Scientist: The target is the bifunctional 4-hydroxy-2-oxoglutarate aldolase/2-dehydro-3-deoxy-phosphogluconate aldolase from Acidobacteriota: MKKETVLSFIRDVGIVPVVRTNSAESAIRSIEAIYRGGIRAAEITMTVPGAIKALEKVADQFGDKIVLGAGTVLDPETARVCMLAGAEFFVTPALRVSTIEMAKRYSKVICPGALTPTEVMTAWDAGADIVKIFPCGNVGGPKYIKALKAPFPHIEMIPTGGVNLETAGEFLKAGACAVAVGGELVDAKTIAEGKFDVFEERARKYLEVIARTRSEMKAAAAA

The starting design is an 85-residue minibinder: MSEGEKKLEELREIMGNSLRFRIMESILYEVKKHPDSSNLDDLKEQVEELAAIAYAPNGGREKAMELMKKGEETFNAFHEEGLNS

What does the site look like?

Colleague: It is mostly loops. The target's Pro93, Phe134 and Pro135 offer a nonpolar surface beside its positively charged Arg20 and Lys132. The binder lays helix 3 across this region, while helix 2 reaches the target's Leu115, Glu119 and Asn138, and helix 4 meets its Thr47. All structures and binding effects here are computed estimates, untested by experiment.

Scientist: With that design as the template, what does Q46T+A64I do?

Colleague: It ranks far worse, so the template stays. The binder's Gln46, in helix 3, lies against the target's Phe134, Pro135 and Gly161, while Ala64, in helix 4, grazes target Leu74. The variant cannot be placed reliably, so its contacts are unknown. Both new side chains branch close to the backbone, which helices tend to dislike, and either could be responsible.

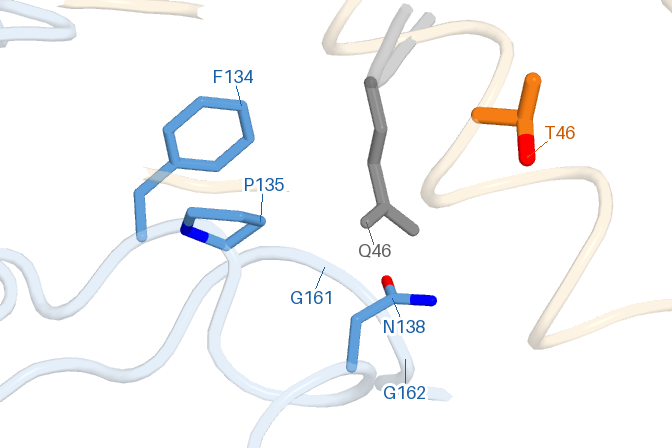
Q46T overlaid on the earlier pose near target Phe134, Pro135 and Gly161, with the old side chain gray, the new one orange and target residues blue. These views use one predicted model apiece and draw its polar contacts as dashes; a bond that most other predictions lack is treated as absent in the text.

Scientist: What about P57Y+A64I?

Colleague: Predicted binding is again greatly reduced. Pro57 sits in a binder loop at the edge of target Arg96, and the variant has no dependable binding position. The shared A64I is a suspect, but removing proline's backbone constraint could also matter.

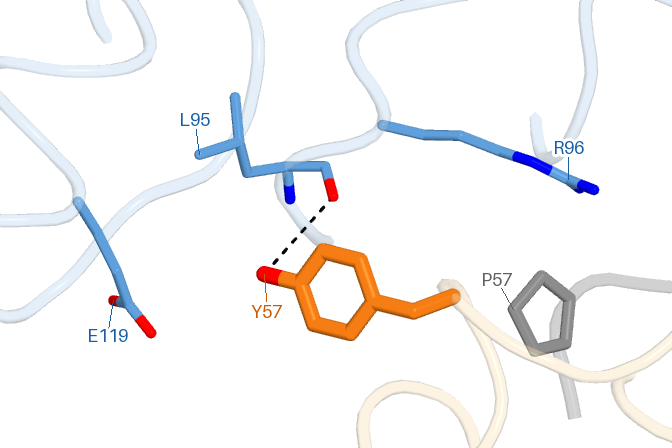
P57Y near target Leu95, Arg96 and Glu119.

Scientist: How does E45F+I53A fare?

Colleague: Predicted affinity increases, and this becomes the template. In helix 3, Glu45 lay against the target's Arg20 and Gly182 and hydrogen-bonded to its Gly183 backbone. Phe45 instead meets target Val18, Arg20 and Phe134, surfaces that plausibly suit an aromatic ring. Ile53 rested on target Pro93, Ala94 and Phe134, whereas Ala53 only brushes the first two. The binder's Gly59 backbone also gains a hydrogen bond to target Arg96. Neither replacement can be credited alone.

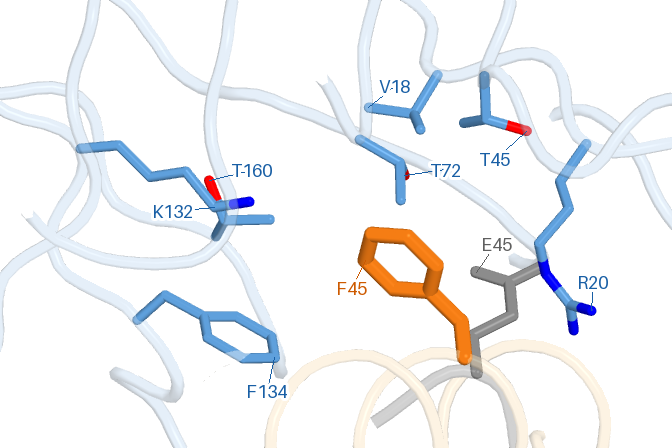
E45F among target Val18, Arg20, Lys132 and Phe134.

Scientist: What happens with D41G+E49K?

Colleague: The pair is predicted to be severely damaging. In the template, binder Asp41 hydrogen-bonds to the target's Ala188 backbone, despite the like charge of neighboring Asp187. Binder Glu49 forms a salt bridge with target Lys132 and a hydrogen bond with Thr72. No trustworthy complex emerges for the variant. Lysine probably repels Lys132, and glycine may loosen helix 3.

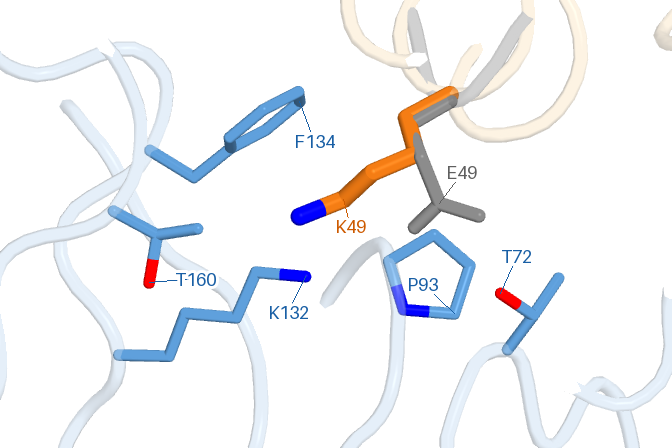
E49K overlaid on the earlier pose near target Thr72, Pro93, Lys132 and Phe134.

Scientist: And A53I+P57L?

Colleague: Predicted affinity is much lower. Ile53 regains contact with target Pro93 and Ala94, and binder Phe45 picks up target Thr160. However, Leu57 loses proline's light touch on target Leu95 and Arg96, and the bond from binder Gly59 to Arg96 disappears. Either replacement may shift that binder loop, at a cost the extra packing does not repay.

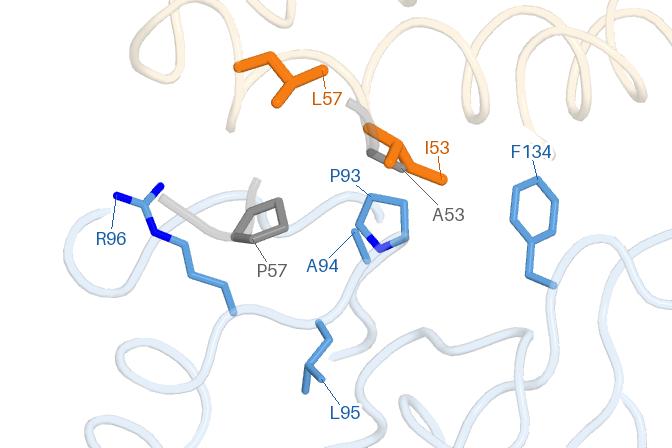
A53I+P57L near target Pro93, Ala94, Leu95 and Arg96.

Scientist: The next round is F45V+L50Q. How does it compare?

Colleague: It ranks far worse. The binder's Phe45 and Leu50 both cover target Phe134, with Leu50 also reaching Pro135. The variant's placement is uncertain, but a short valine and a polar glutamine would plausibly cover this nonpolar patch less well.

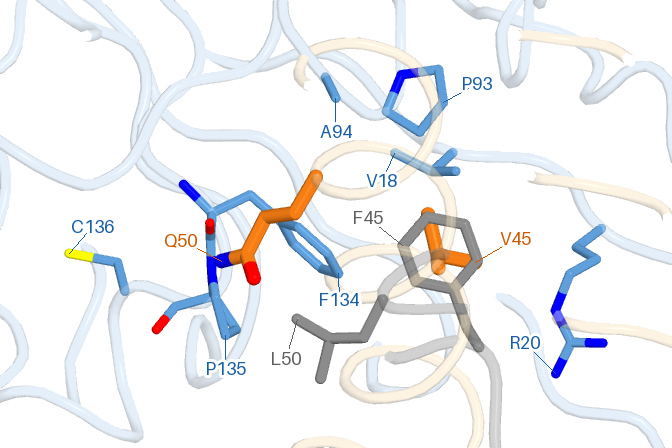
F45V+L50Q overlaid on the earlier pose near target Val18, Arg20, Phe134 and Pro135.

Scientist: What does K6R+M68L do?

Colleague: Predicted binding is essentially unchanged, and neither replacement is carried forward. Binder position 6, in helix 1, makes no lasting target contact with either side chain. In helix 4, Leu68 rests against target Thr47 and Thr72 just as methionine does, suggesting that a similarly sized nonpolar residue can do the same job.

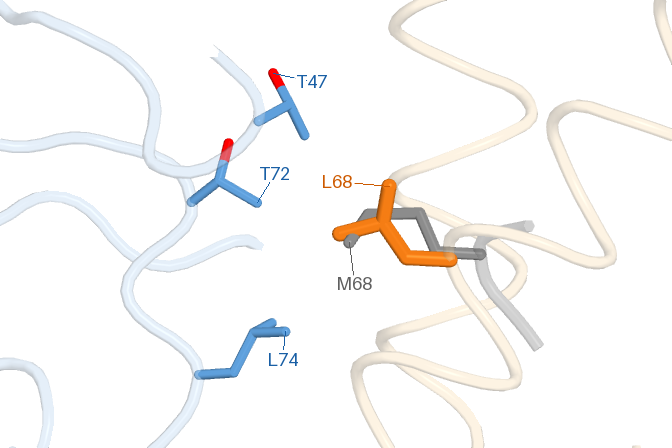
M68L beside target Thr47, Thr72 and Leu74.

Scientist: And D42S+A53Y?

Colleague: Predicted affinity decreases. Binder Asp42 hydrogen-bonds to the target's Gly162 backbone, while Ser42 finds no stable partner. Tyr53 contacts target Ala94 and hydrogen-bonds to Glu119, but binder Asp41, Phe45 and Glu49 lose their packing against target Asp187, Val18 and Thr72, respectively. The lost anchor or the added bulk may change how helix 3 sits.

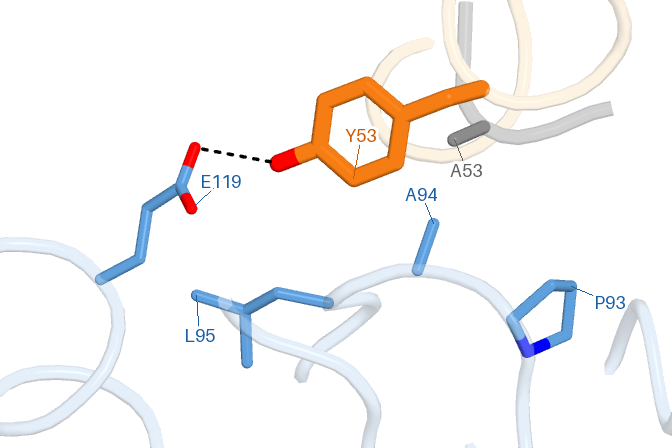
A53Y near target Pro93, Ala94 and Glu119.

Scientist: How about F45Q+M68N?

Colleague: Predicted binding is sharply reduced. Polar amides replace the binder's ring against target Val18, Arg20 and Phe134, and its methionine against target Thr47 and Thr72. Lost nonpolar packing on both helices is a reasonable guess, though there is no reliable structure to confirm it.

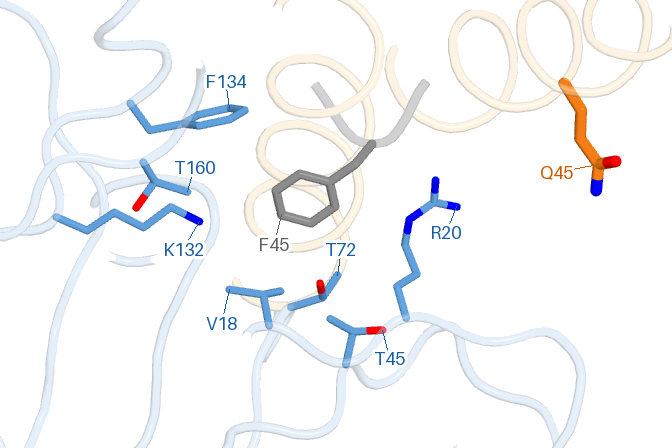
F45Q overlaid on the earlier pose near target Val18, Arg20 and Phe134.

Scientist: What follows from K44Y+E48M?

Colleague: This round ranks far worse. Binder Lys44 only skims target Arg20, but Glu48 forms a salt bridge with it, which neutral methionine cannot do. That loss may explain the result, although the variant cannot be positioned with confidence and the bulky tyrosine could contribute.

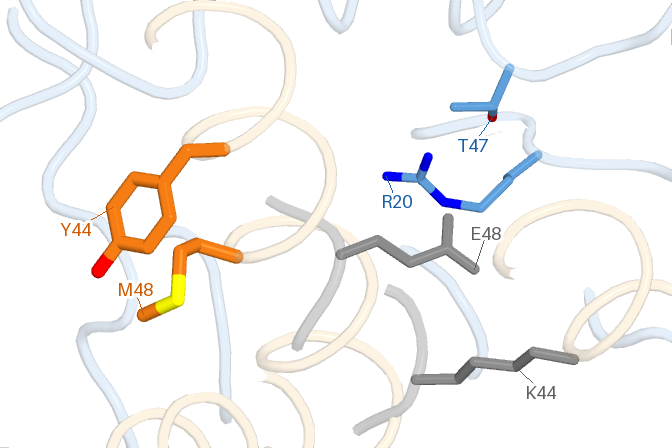
K44Y+E48M near target Arg20 and Thr47.

Scientist: What is the outcome for E49K+L50V?

Colleague: Predicted affinity decreases steeply. Binder Lys49 still lies against target Pro93 and Phe134, but loses the Thr72 hydrogen bond and puts a positive charge beside Lys132. Val50 keeps leucine's contacts with target Phe134 and Pro135, while binder Asp42 loses its bond to target Gly162. Charge reversal looks the likelier cause, consistent with the earlier round containing E49K.

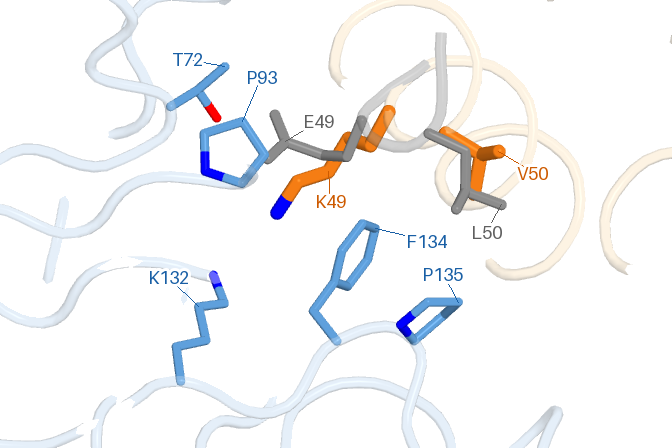
E49K+L50V near target Thr72, Lys132, Phe134 and Pro135.

Scientist: And E49F+A53F?

Colleague: Together they are predicted to be highly damaging. Phe49 keeps contact with target Thr72, Pro93 and Phe134, but offers neither glutamate's hydrogen bond nor its salt bridge. Phe53 reaches target Leu74, Pro93 and Ala94, while binder Asp41 and Leu50 lose their packing against target Asp187 and Phe134, respectively. Added nonpolar surface apparently cannot make up for these losses.

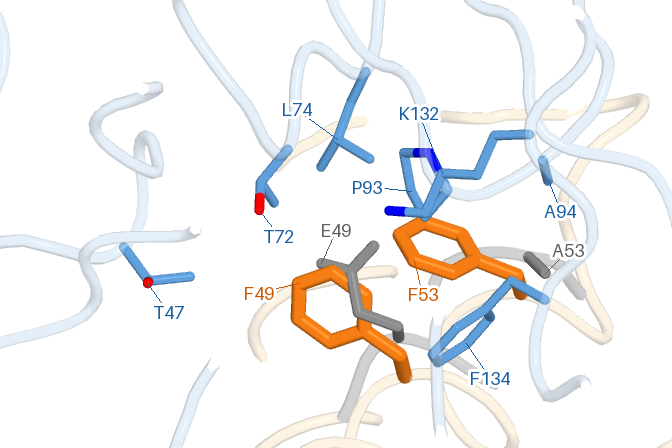
E49F+A53F near target Thr72, Leu74, Pro93 and Lys132.

Scientist: How does I27N+E49Y do?

Colleague: It ranks far worse, leaving E45F+I53A as the template. In helix 2, Asn27 exchanges isoleucine's packing against target Asn138 for a hydrogen bond. Tyr49 retains glutamate's packing partners and even the bond to target Thr72, but not the Lys132 salt bridge. The binder also loses its Asp42 bond to target Gly162 and its Leu50 contact with target Phe134. Lysine, phenylalanine and tyrosine all remove the negative charge at 49, suggesting that it matters, though each comes with another replacement.

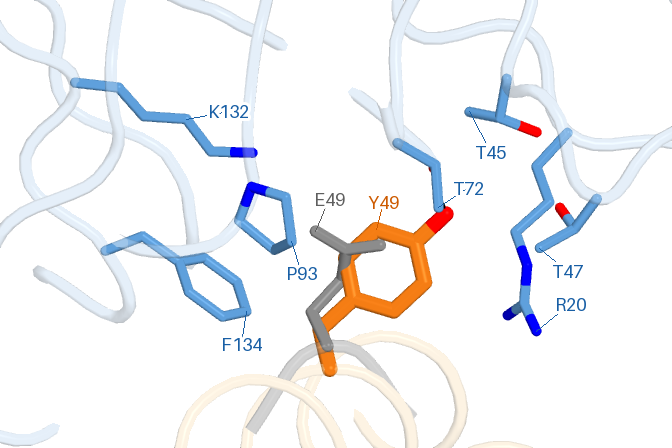
E49Y among target Thr72, Pro93, Lys132 and Phe134.

Scientist: What about Q46E+R61K?

Colleague: Predicted binding is improved, making this the template. Glu46 lies against target Phe134 and Pro135, as glutamine did. In helix 4, Lys61 contacts target Leu74 and Asp75, giving up arginine's salt bridge to Asp75 and hydrogen bond to Thr78. Binder Asp42 switches its backbone partner from target Gly162 to Gly183, approaching the like-charged Glu184, and binder Leu50 loses target Phe134. These contacts do not readily explain the gain.

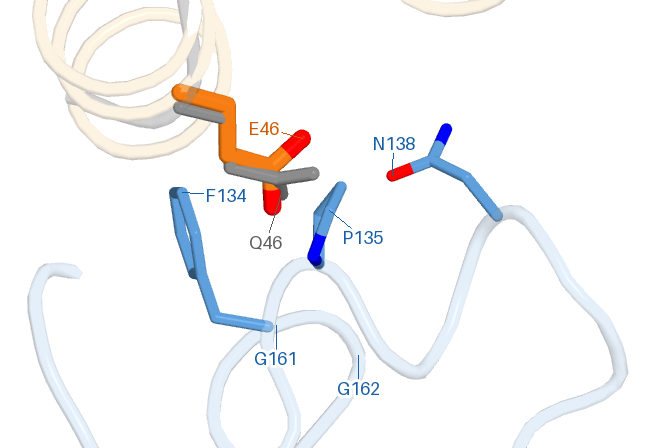
Q46E near target Phe134, Pro135 and Gly162.

Scientist: And A53I+K61R?

Colleague: Predicted affinity is lower, so the template stays. Ile53 makes fuller contact with target Pro93 and Ala94 and adds Phe134. Arg61 meets target Leu74 and Asp75 as lysine does, without recovering its former salt bridge. The contacts show no clear cause. Every round that enlarges Ala53 ranks worse, hinting at limited room, but none isolates that position.

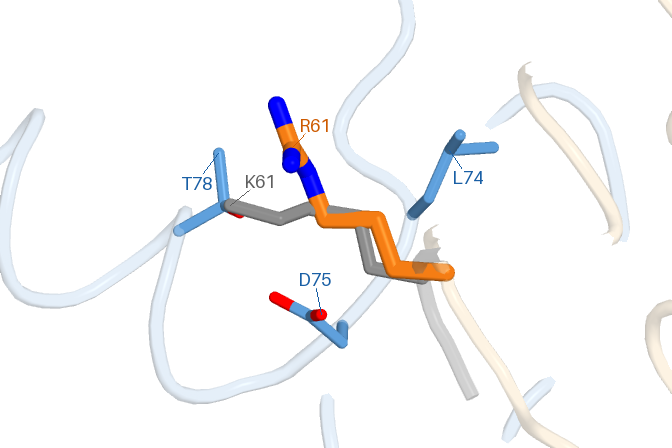
K61R beside target Leu74, Asp75 and Thr78.

Scientist: Which design ranks best overall?

Colleague: The one carrying E45F+Q46E+I53A+R61K, which ranks better than the start and has a confidently predicted interface: MSEGEKKLEELREIMGNSLRFRIMESILYEVKKHPDSSNLDDLKFEVEELAAAAYAPNGGKEKAMELMKKGEETFNAFHEEGLNS

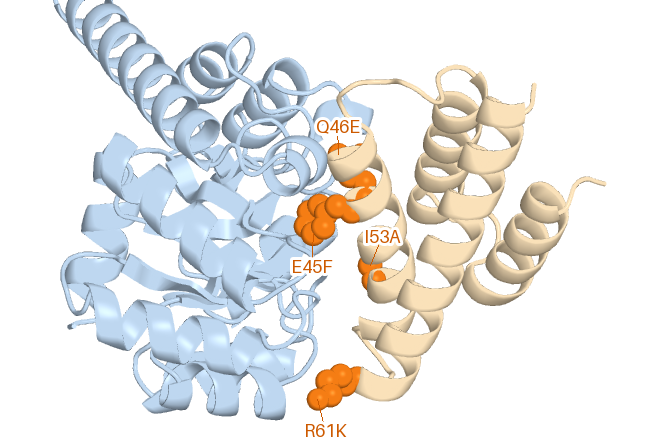
The whole final complex, with the target pale blue, the binder pale orange and side chains that differ from the start as orange spheres.

Scientist: What does this target want from a binder?

Colleague: The predictions favor a helix 3 that combines nonpolar packing with well-placed acids. That means Phe45 against target Arg20 and Phe134, Glu46 and nonpolar Leu50 over target Pro135, Glu48 paired with target Arg20, and Glu49 engaging target Lys132 and Thr72. The binder's Asp41 and Asp42 hydrogen-bond to the target backbone, and small alanine appears to suit position 53.

On one flank, binder Leu19, Arg20 and Ile23 meet target Leu115, Glu119 and Pro135, respectively. On the other, binder Lys61 and Ala64 meet target Leu74, and methionine or leucine at 68 covers target Thr47 and Thr72. The favored binder loop keeps Pro57 and the Gly59 bond to target Arg96.

The predictions argue against removing the charge at binder position 48 or 49, making 45 small or polar, and enlarging 53 or 64. Because the replacements come in pairs, each of these preferences remains an inference.